# Reshaping a nanobody against an integrase DNA-binding domain

We start with a nanobody of 116 residues, modelled against an integrase DNA-binding domain-containing protein from Alphaproteobacteria. Our target sequence may be just one domain of that protein.

Here is the target: MSLTTLKVRHAKPGRHADAHGLYLHVRESGARSWVLRIQHRGSRRDFGLGPVHEVSLAETRALAAELRKQVRTGLEPQRERPGRRRSAPTFESVARDC

And here is the starting binder: QVQLVESGGGLVQPRGSLRLSCAASGFTSSILGVSWYRQAPGKEREMVSTIILKLDLINYSDSVKGRFTISRDNAKNTVYLHMNSLKPEDTAVYYCNARTLRSSPWGQGTQVTVSS

Structure prediction before any mutation:
């Protein structure tokens, strides 16, 4: 069952599926974030796509579709999970060593 | 509405280096990711490298892995493709493509020619 903007705003704690492995994770604290779960060749990989207040339902659907396309075409994302250990770096935090 | 302009192409000798730029303008906050593609004469357009900006997730095709590096400068709304150890097989028009919520705009392309 697909999510709606109302459900995203009001869903109780737990995991709420959208489609194709994308779900909303609502913590007991009320914090809401997006997760994409991809199963490929028996492996399961989870990608955090960001909190609801930074990434809309429409945006996360677009990010999820792009990431699923990359995995399906055989491109391997970098080994680390999304949201690097130095906390989810913004656009401006990573261009240092070019 | 997002516009992309590639630059930095040119003629270079084998084993040389080039840096391509993909400068974004317009509603740049809507850009979720940027990819580089290339198209050699008589061939289909192929993906070279991708960056998903919010996730800092970077991918390369096998043909360029180890030789090309994608990077970004947030202040300039620009994504770069650093190309090293260039081969004649890398000769192509290079395009950048942005993923936004409603569209996937392309730049006009920049020619890279690696002469023997």
């Amino acid at each position: 069952m697909s999510l709606t903007t109302l459900k995203v705003r009001h869903a109780k704690p737990g995991r709420h599926a959208d489609a194709h492995g994308l779900y909303l994770h609502v913590r007991e604290s009320g914090a809401r974030s997006w997760v994409l779960r991809i199963q490929h060749r028996g492996s399961r990989r989870d990608f955090g796509l960001g909190p609801v207040h930074e990434v809309s339902l429409a945006e996360t659907r677009a990010l999820a579709a792009e990431l699923r396309k990359q995995v399906r075409t055989g491109l391997e994302p970098q080994r680390e999970r999304p949201g690097r250990r130095r906390s989810a770096p913004t656009f401006e935090s990573v261009a240092r060593d070019c | 509405q997002v516009q992309l302009v590639e630059s930095g192409g040119g003629l270079v000798q084998p084993r040389g280096s080039l840096r391509l730029s993909c400068a974004a303008s317009g509603f740049t906050s809507s850009i979720l990711g940027v990819s580089w593609y290339r198209q050699a004469p008589g061939k289909e357009r192929e993906m070279v490298s991708t960056i998903i900006l919010k996730l800092d997730l970077i991918n390369y095709s096998d043909s360029v892995k180890g030789r090309f590096t994608i990077s970004r400068d947030n202040a300039k709304n620009t994504v770069y493709l650093h190309m090293n150890s260039l081969k004649p097989e890398d000769t192509a028009v290079y395009y950048c493509n942005a993923r936004t919520l409603r569209s996937s705009p392309w730049g006009q392309g920049t020619q890279v020619t690696v002469s023997s």

Numbering runs sequentially along each chain, with no antibody scheme. None of these binders has been made or tested, so every structure and outcome is a prediction.

Look first at how the binder sits. Its CDR2 residues K54, L55 and L57 rest on the target's V55, L49 and L67 respectively, with L57 also touching P77. The binder's I58 pairs its backbone with the target's Q78, and its N59 hydrogen-bonds to Q70. From CDR1 and CDR3, L32 and L101 lean on the target's helical E59, while R99 forms a salt bridge with E66. The framework joins in too, placing M47 on the target's L75 and N74 on its F91.

We compare each mutant with the working design, the best one so far.

## T50->I

The T50->I form of the binder is predicted to grip the target less tightly. This CDR2 threonine only grazes the target's Q70, and isoleucine replaces its hydroxyl with a larger, nonpolar branch. The mutant has no reliable pose, so we cannot trace the loss to any contact. Threonine stays.

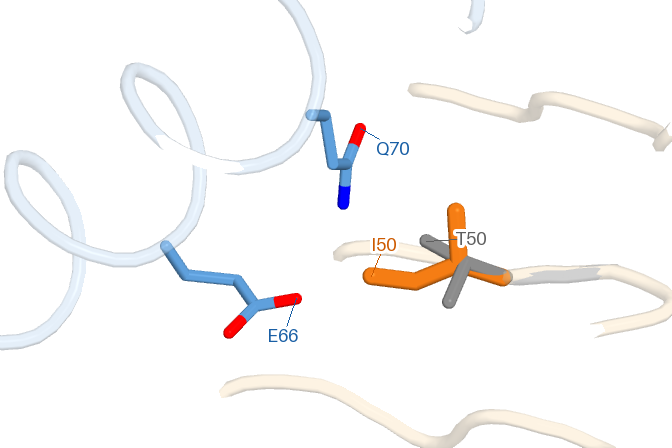
T50->I near the target's E66 and Q70, with the mutant laid onto the earlier pose, the old side chain gray, the new one orange and target residues blue. In every panel, a dashed line is a polar contact in that particular model; the text follows the consensus of the predictions, so the two can differ.

## L55->F

The short version for L55->F: we expect worse binding. This CDR2 leucine rests on the target's strand residue L49. Phenylalanine keeps that contact and adds G50, V55 and L63. Touching more residues need not mean fitting better, and the contacts alone don't explain the decline. We keep leucine.

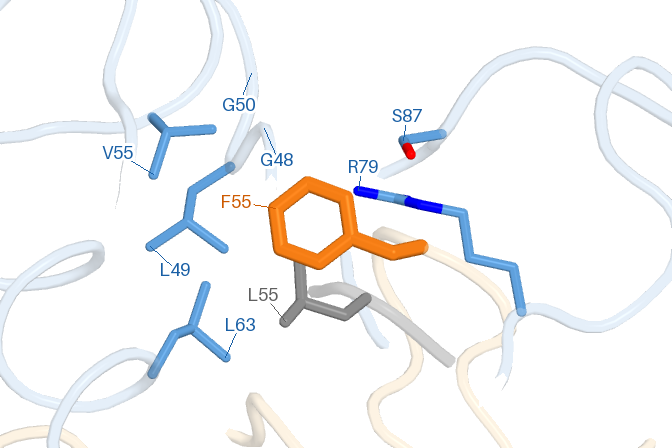
L55->F among the target's L49, G50, V55 and L63.

## N59->V

When N59->V is applied, contact with the target is expected to stay about as strong. In CDR2, asparagine hydrogen-bonds to the target's Q70 and lies against L75 and P77. Valine touches all three without the bond. Elsewhere, the binder's Y60 reaches the target's Q78, and its N74 bonds to the T90 backbone. These gains may offset the loss, but we keep asparagine.

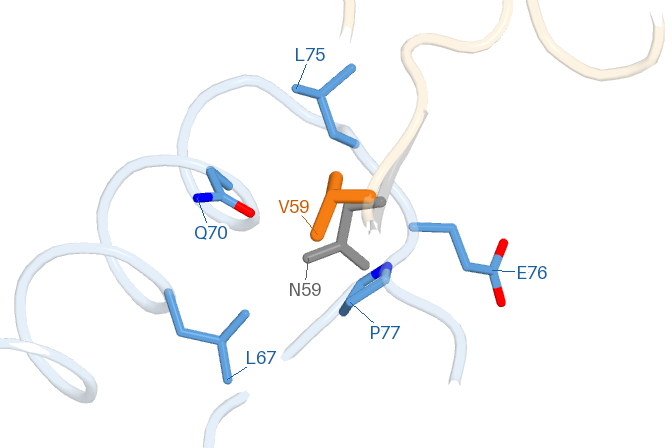
N59->V beside the target's Q70, L75 and P77, with the old binder laid onto the new pose.

## L55->Q

The L55->Q form is predicted to hold the target more tightly. Like leucine, glutamine lies against the target's L49, but its amide also hydrogen-bonds to that residue's backbone. Its own backbone bonds to the target's R79, and the binder's I52 settles against L63. The likely lesson is that a side chain can keep its packing while satisfying an exposed backbone group. This becomes the working design.

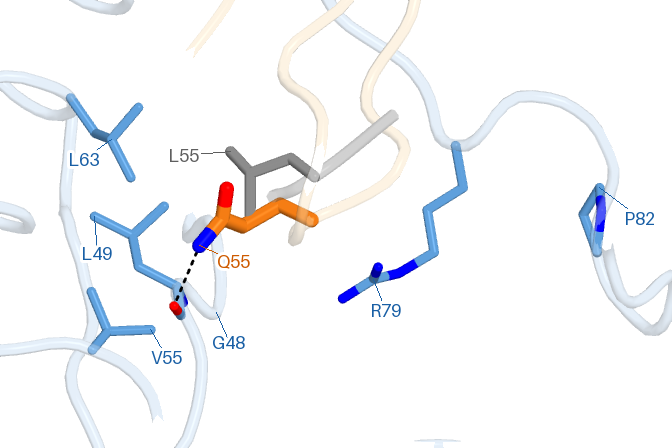
L55->Q with the target's L49, L63 and R79.

## L53->D

For L53->D, the short version is much worse predicted binding. In the working design, this CDR2 leucine just brushes the target's T90. Aspartate finds no lasting partner, the pose shifts, and the binder's Y37 loses a hydrogen bond to the target's K69. Perhaps leucine supports the loop in a way a short, charged side chain cannot. We leave it in place.

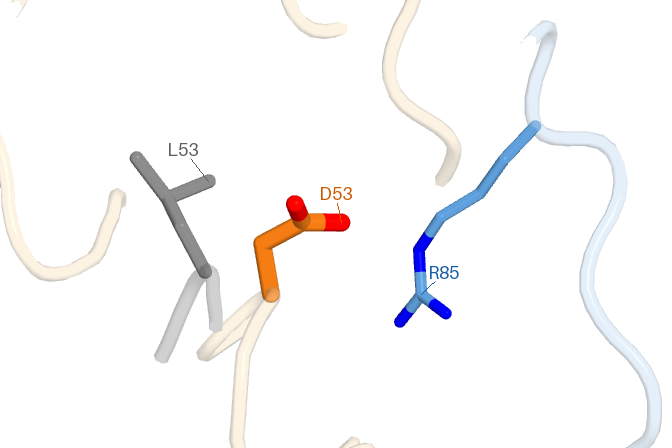
L53->D with the target's R85.

## N59->R

With N59->R applied, the modelled hold on the target weakens. Asparagine sits among the target's Q70, L75 and P77, and now also bonds to the E76 backbone. Arginine turns up somewhere else, in a different pose, bonding to the target's E54 backbone, touching S56 and forming a salt bridge with E59. Since valine is tolerated, the original site may simply prefer something compact and uncharged. Asparagine remains.

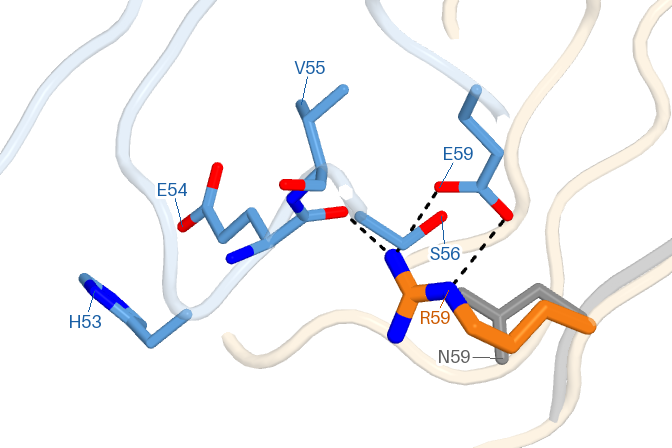
N59->R near the target's E54, S56 and E59, with the old binder laid onto the new pose.

## K54->H

The K54->H binder is expected to grip far less tightly. This CDR2 lysine hydrogen-bonds to the backbone of the target's E54, while the shorter histidine makes no steady contact. The binder's F27, S30 and I31 pick up the target's F91 and E92, but its L32, Y37 and M47 lose L63, K69 and Q70 respectively. Lysine's reach may help seat the loop, and we keep it.

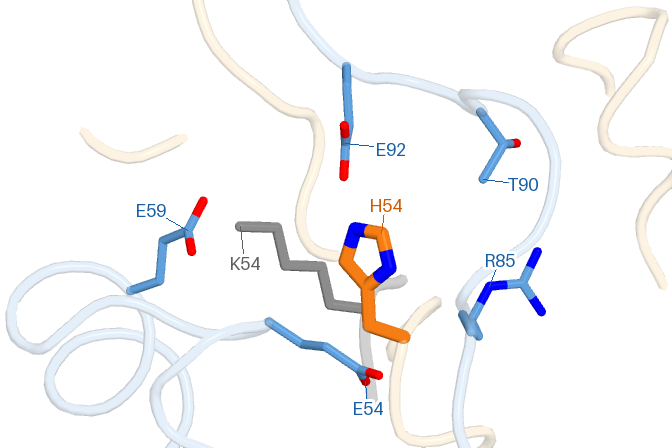
K54->H with the target's E54, T90 and E92.

## Q55->E

In short, Q55->E is predicted to bind much worse. Glutamate has nearly glutamine's shape, but it is negative and its side chain cannot donate a hydrogen bond. That could cost it glutamine's bond to the target's L49 backbone. With no trustworthy pose for this mutant, the explanation remains a chemical guess. Glutamine stays.

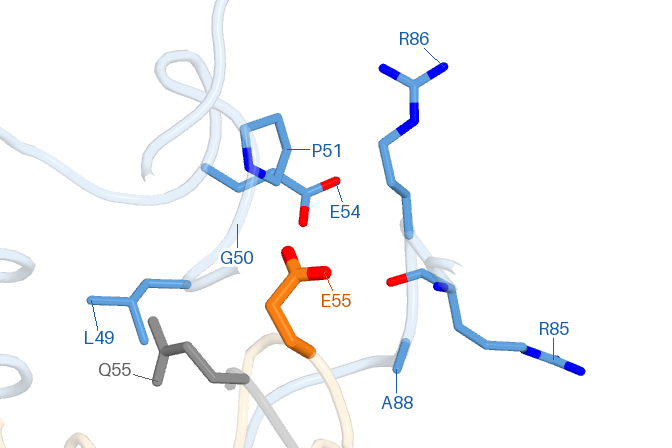
Q55->E near the target's L49, G50 and E54.

## S35->Y

When we apply S35->Y, predicted binding is essentially unchanged. This CDR1 serine hardly reaches the target's helical E66, whereas tyrosine lies against it. Meanwhile the binder's Y37 and M47 lose the target's K69 and Q70. There seems to be room for a ring but no net reward, so we retain serine.

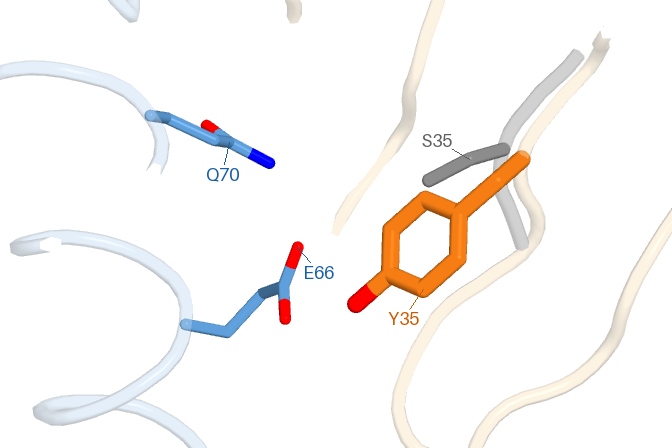
S35->Y beside the target's E66 and Q70.

## T50->Y

The T50->Y form is predicted to grip much less tightly. Threonine now rests on the target's Q70, and tyrosine spreads across L67, Q70, L75 and P77. But the pose shifts, and the backbones of the binder's Q55 and I58 lose their bonds to the target's R79 and Q78. Even easing a like-charge encounter between the binder's D56 and the target's E80 does not compensate. The ring probably pries CDR2 away, so threonine stays.

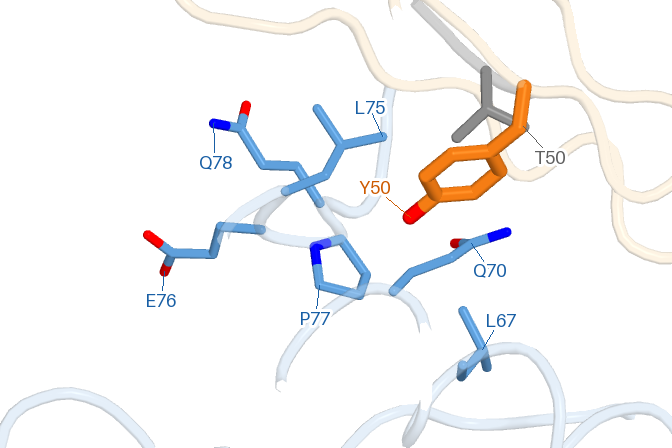
T50->Y among the target's L67, Q70, L75 and P77.

## T50->R

In brief, T50->R is predicted to bind less well. Threonine's contact with the target's Q70 gives way to a salt bridge with E59 and a bond to the E54 backbone, in a different pose altogether. As at binder position 59, arginine finds acidic partners without improving the design. It may be too long for the original site, and we discard it.

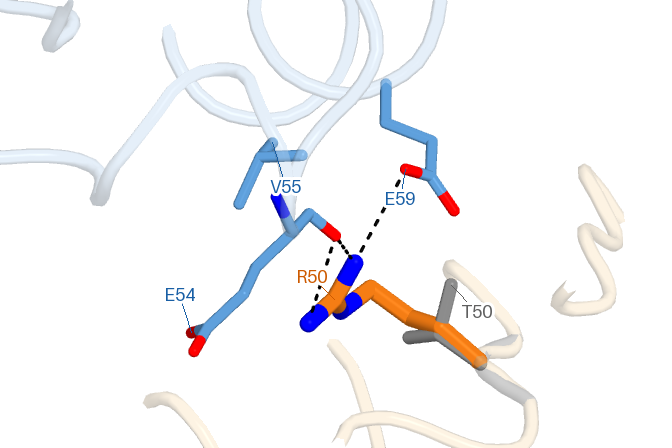
T50->R near the target's E54 and E59, with the old binder laid onto the new pose.

## K54->L

Apply K54->L, and the interaction is expected to weaken. Leucine cannot make lysine's side-chain bond to the target's E54 backbone, and it only skims E54 and V55. Together with histidine, this suggests that the position wants a long hydrogen-bond donor, perhaps helped by positive charge near an acidic patch. We stay with lysine.

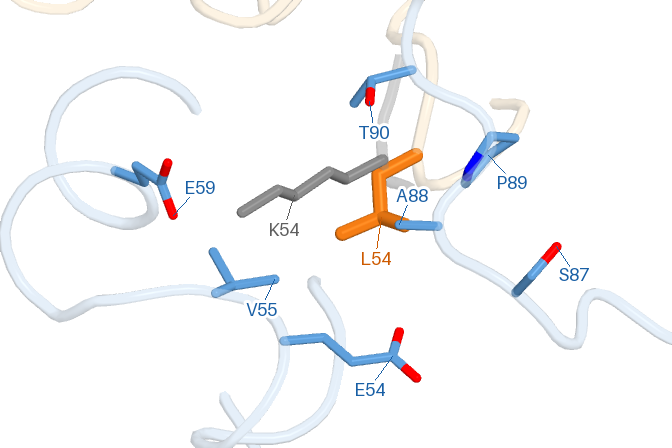
K54->L beside the target's E54 and V55.

## L32->Y

The L32->Y binder is predicted to hold on far less tightly. This CDR1 leucine spans the target's helical E59 and L63, while tyrosine keeps only L63. The binder's Q55 gains a contact with that same L63, and its Y37 loses K69. A long, flat ring may fit this stretch of helix poorly, though the contacts hardly explain so large a drop. Leucine remains.

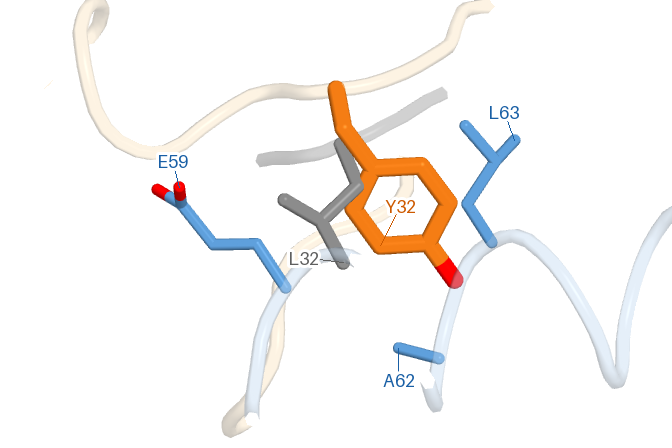
L32->Y against the target's E59, A62 and L63.

## T50->H

The short version for T50->H: far worse predicted binding. Histidine keeps threonine's contact with the target's Q70, adds a hydrogen bond to it and touches E66. Nothing in those contacts accounts for the result. Still, isoleucine, tyrosine, arginine and histidine are all bigger than threonine, so limited room is a reasonable inference. We keep threonine.

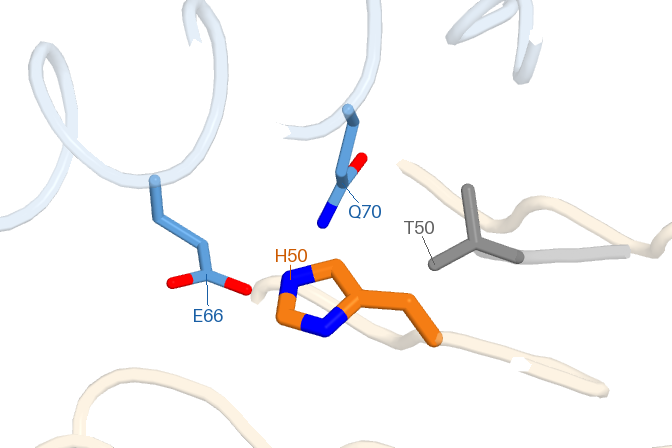
T50->H beside the target's E66 and Q70.

## Q55->M

When Q55->M goes in, the computed grip weakens sharply. Methionine is similar in length and still lies against the target's L49, but the hydrogen bonds to the L49 backbone and to R79 both disappear. Of everything tried here, only glutamine offers a side-chain donor, which probably explains its advantage. It stays.

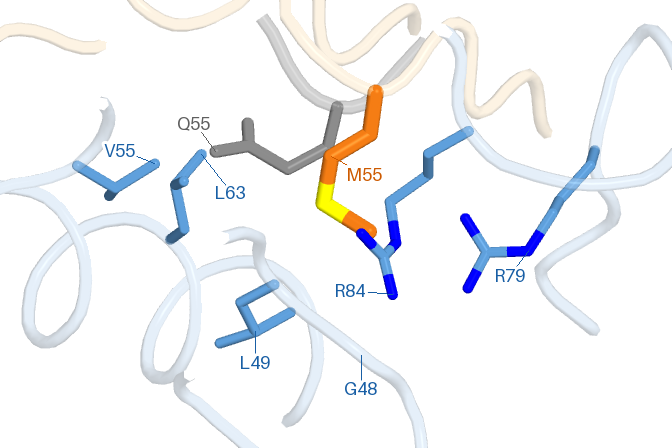
Q55->M with the target's L49 and R79.

## D56->E

The D56->E form is predicted to grip more tightly. This CDR2 aspartate pairs its backbone with the target's E80, but also brings two negative side chains close together. Glutamate keeps the pairing, and its extra carbon seems to let the charges separate.

The binder's Q55, L57 and I58 gain packing on the target's L63, F47 and Q78 respectively. Its Y37, M47 and I52 lose K69, Q70 and L63, so those contacts appear dispensable. We carry this mutation forward, making the working design L55->Q + D56->E.

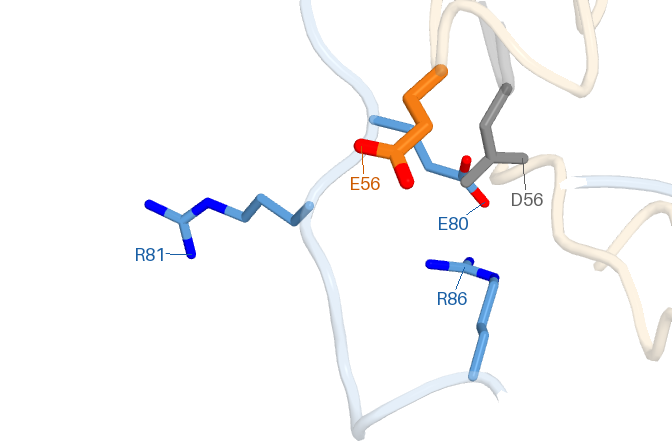
D56->E near the target's E80, R81 and R86.

## G33->W

For G33->W, the short version is much better predicted binding. This CDR1 glycine has no side chain and no steady contact. Tryptophan lies across the target's A62, L63 and E66, plausibly filling an empty space over the helix, where the small alanine leaves room for a broad ring.

The binder's I51 also gains the target's E80, and its K54 pairs backbones with P89. Its L32, V34 and L53 give up L63, F91 and T90 respectively. Tryptophan joins the working design.

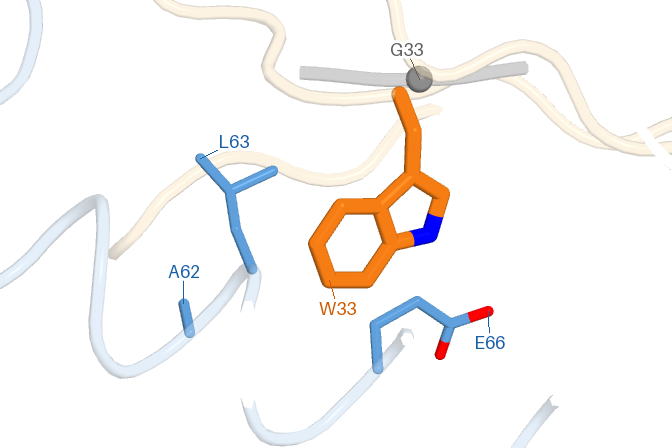
G33->W against the target's A62, L63 and E66.

## L101->F

With L101->F applied, binding is expected to weaken greatly. This CDR3 leucine rests on the target's helical A58 and E59. Phenylalanine instead meets L49, G50, P51 and V55 as the pose shifts. The binder loses K54's packing on the target's P89, E56's salt bridge with R79 and N74's backbone pairing with E92. The ring apparently gains its new seat at the expense of the wider interface, so we keep leucine.

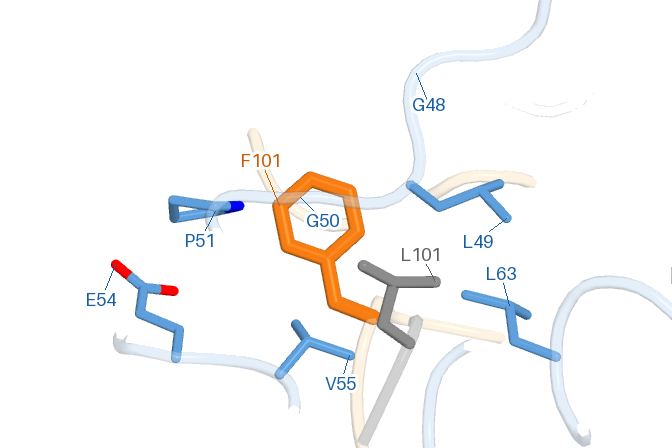
L101->F among the target's L49, G50, P51 and V55, with the old binder laid onto the new pose.

## What this target wants

The best design overall is G33->W + L55->Q + D56->E. It is predicted to bind far better than the start, and its interface is modelled with confidence.

Here is its sequence: QVQLVESGGGLVQPRGSLRLSCAASGFTSSILWVSWYRQAPGKEREMVSTIILKQELINYSDSVKGRFTISRDNAKNTVYLHMNSLKPEDTAVYYCNARTLRSSPWGQGTQVTVSS

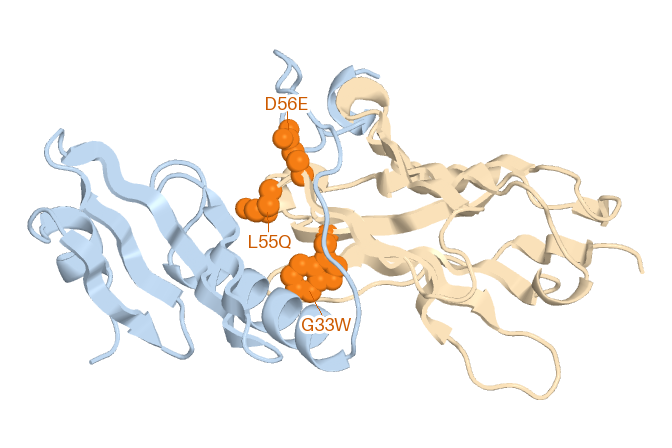
The whole final complex, with the target pale blue, the binder pale orange and the side chains that differ from the start as orange spheres.

On the target's helix, the predictions favor a large aromatic at binder position 33, covering A62, L63 and E66. They favor leucines at binder positions 32 and 101, against the target's E59 and A58.

In CDR2, they favor lysine at 54 and glutamine at 55, bonding to the target's E54 and L49 backbones. Glutamate suits binder position 56, where it forms a salt bridge with the target's R79. The binder's E56 and I58 pair backbones with the target's E80 and Q78, and L57 covers F47 and L67. Binder position 59 accepts a compact, neutral asparagine or valine.

The target's F91 is cradled by the binder's A24, T28, I31, L53, N74, N77 and V79. Of these, only L53 is probed here, and leucine is strongly preferred to aspartate.

The predictions argue against enlarging binder position 50, placing rings at 32, 55 or 101, putting acids at 53 or 55, and using arginine at 59. Above all, they favor filling empty space while preserving CDR2's hydrogen bonds to the target's backbone.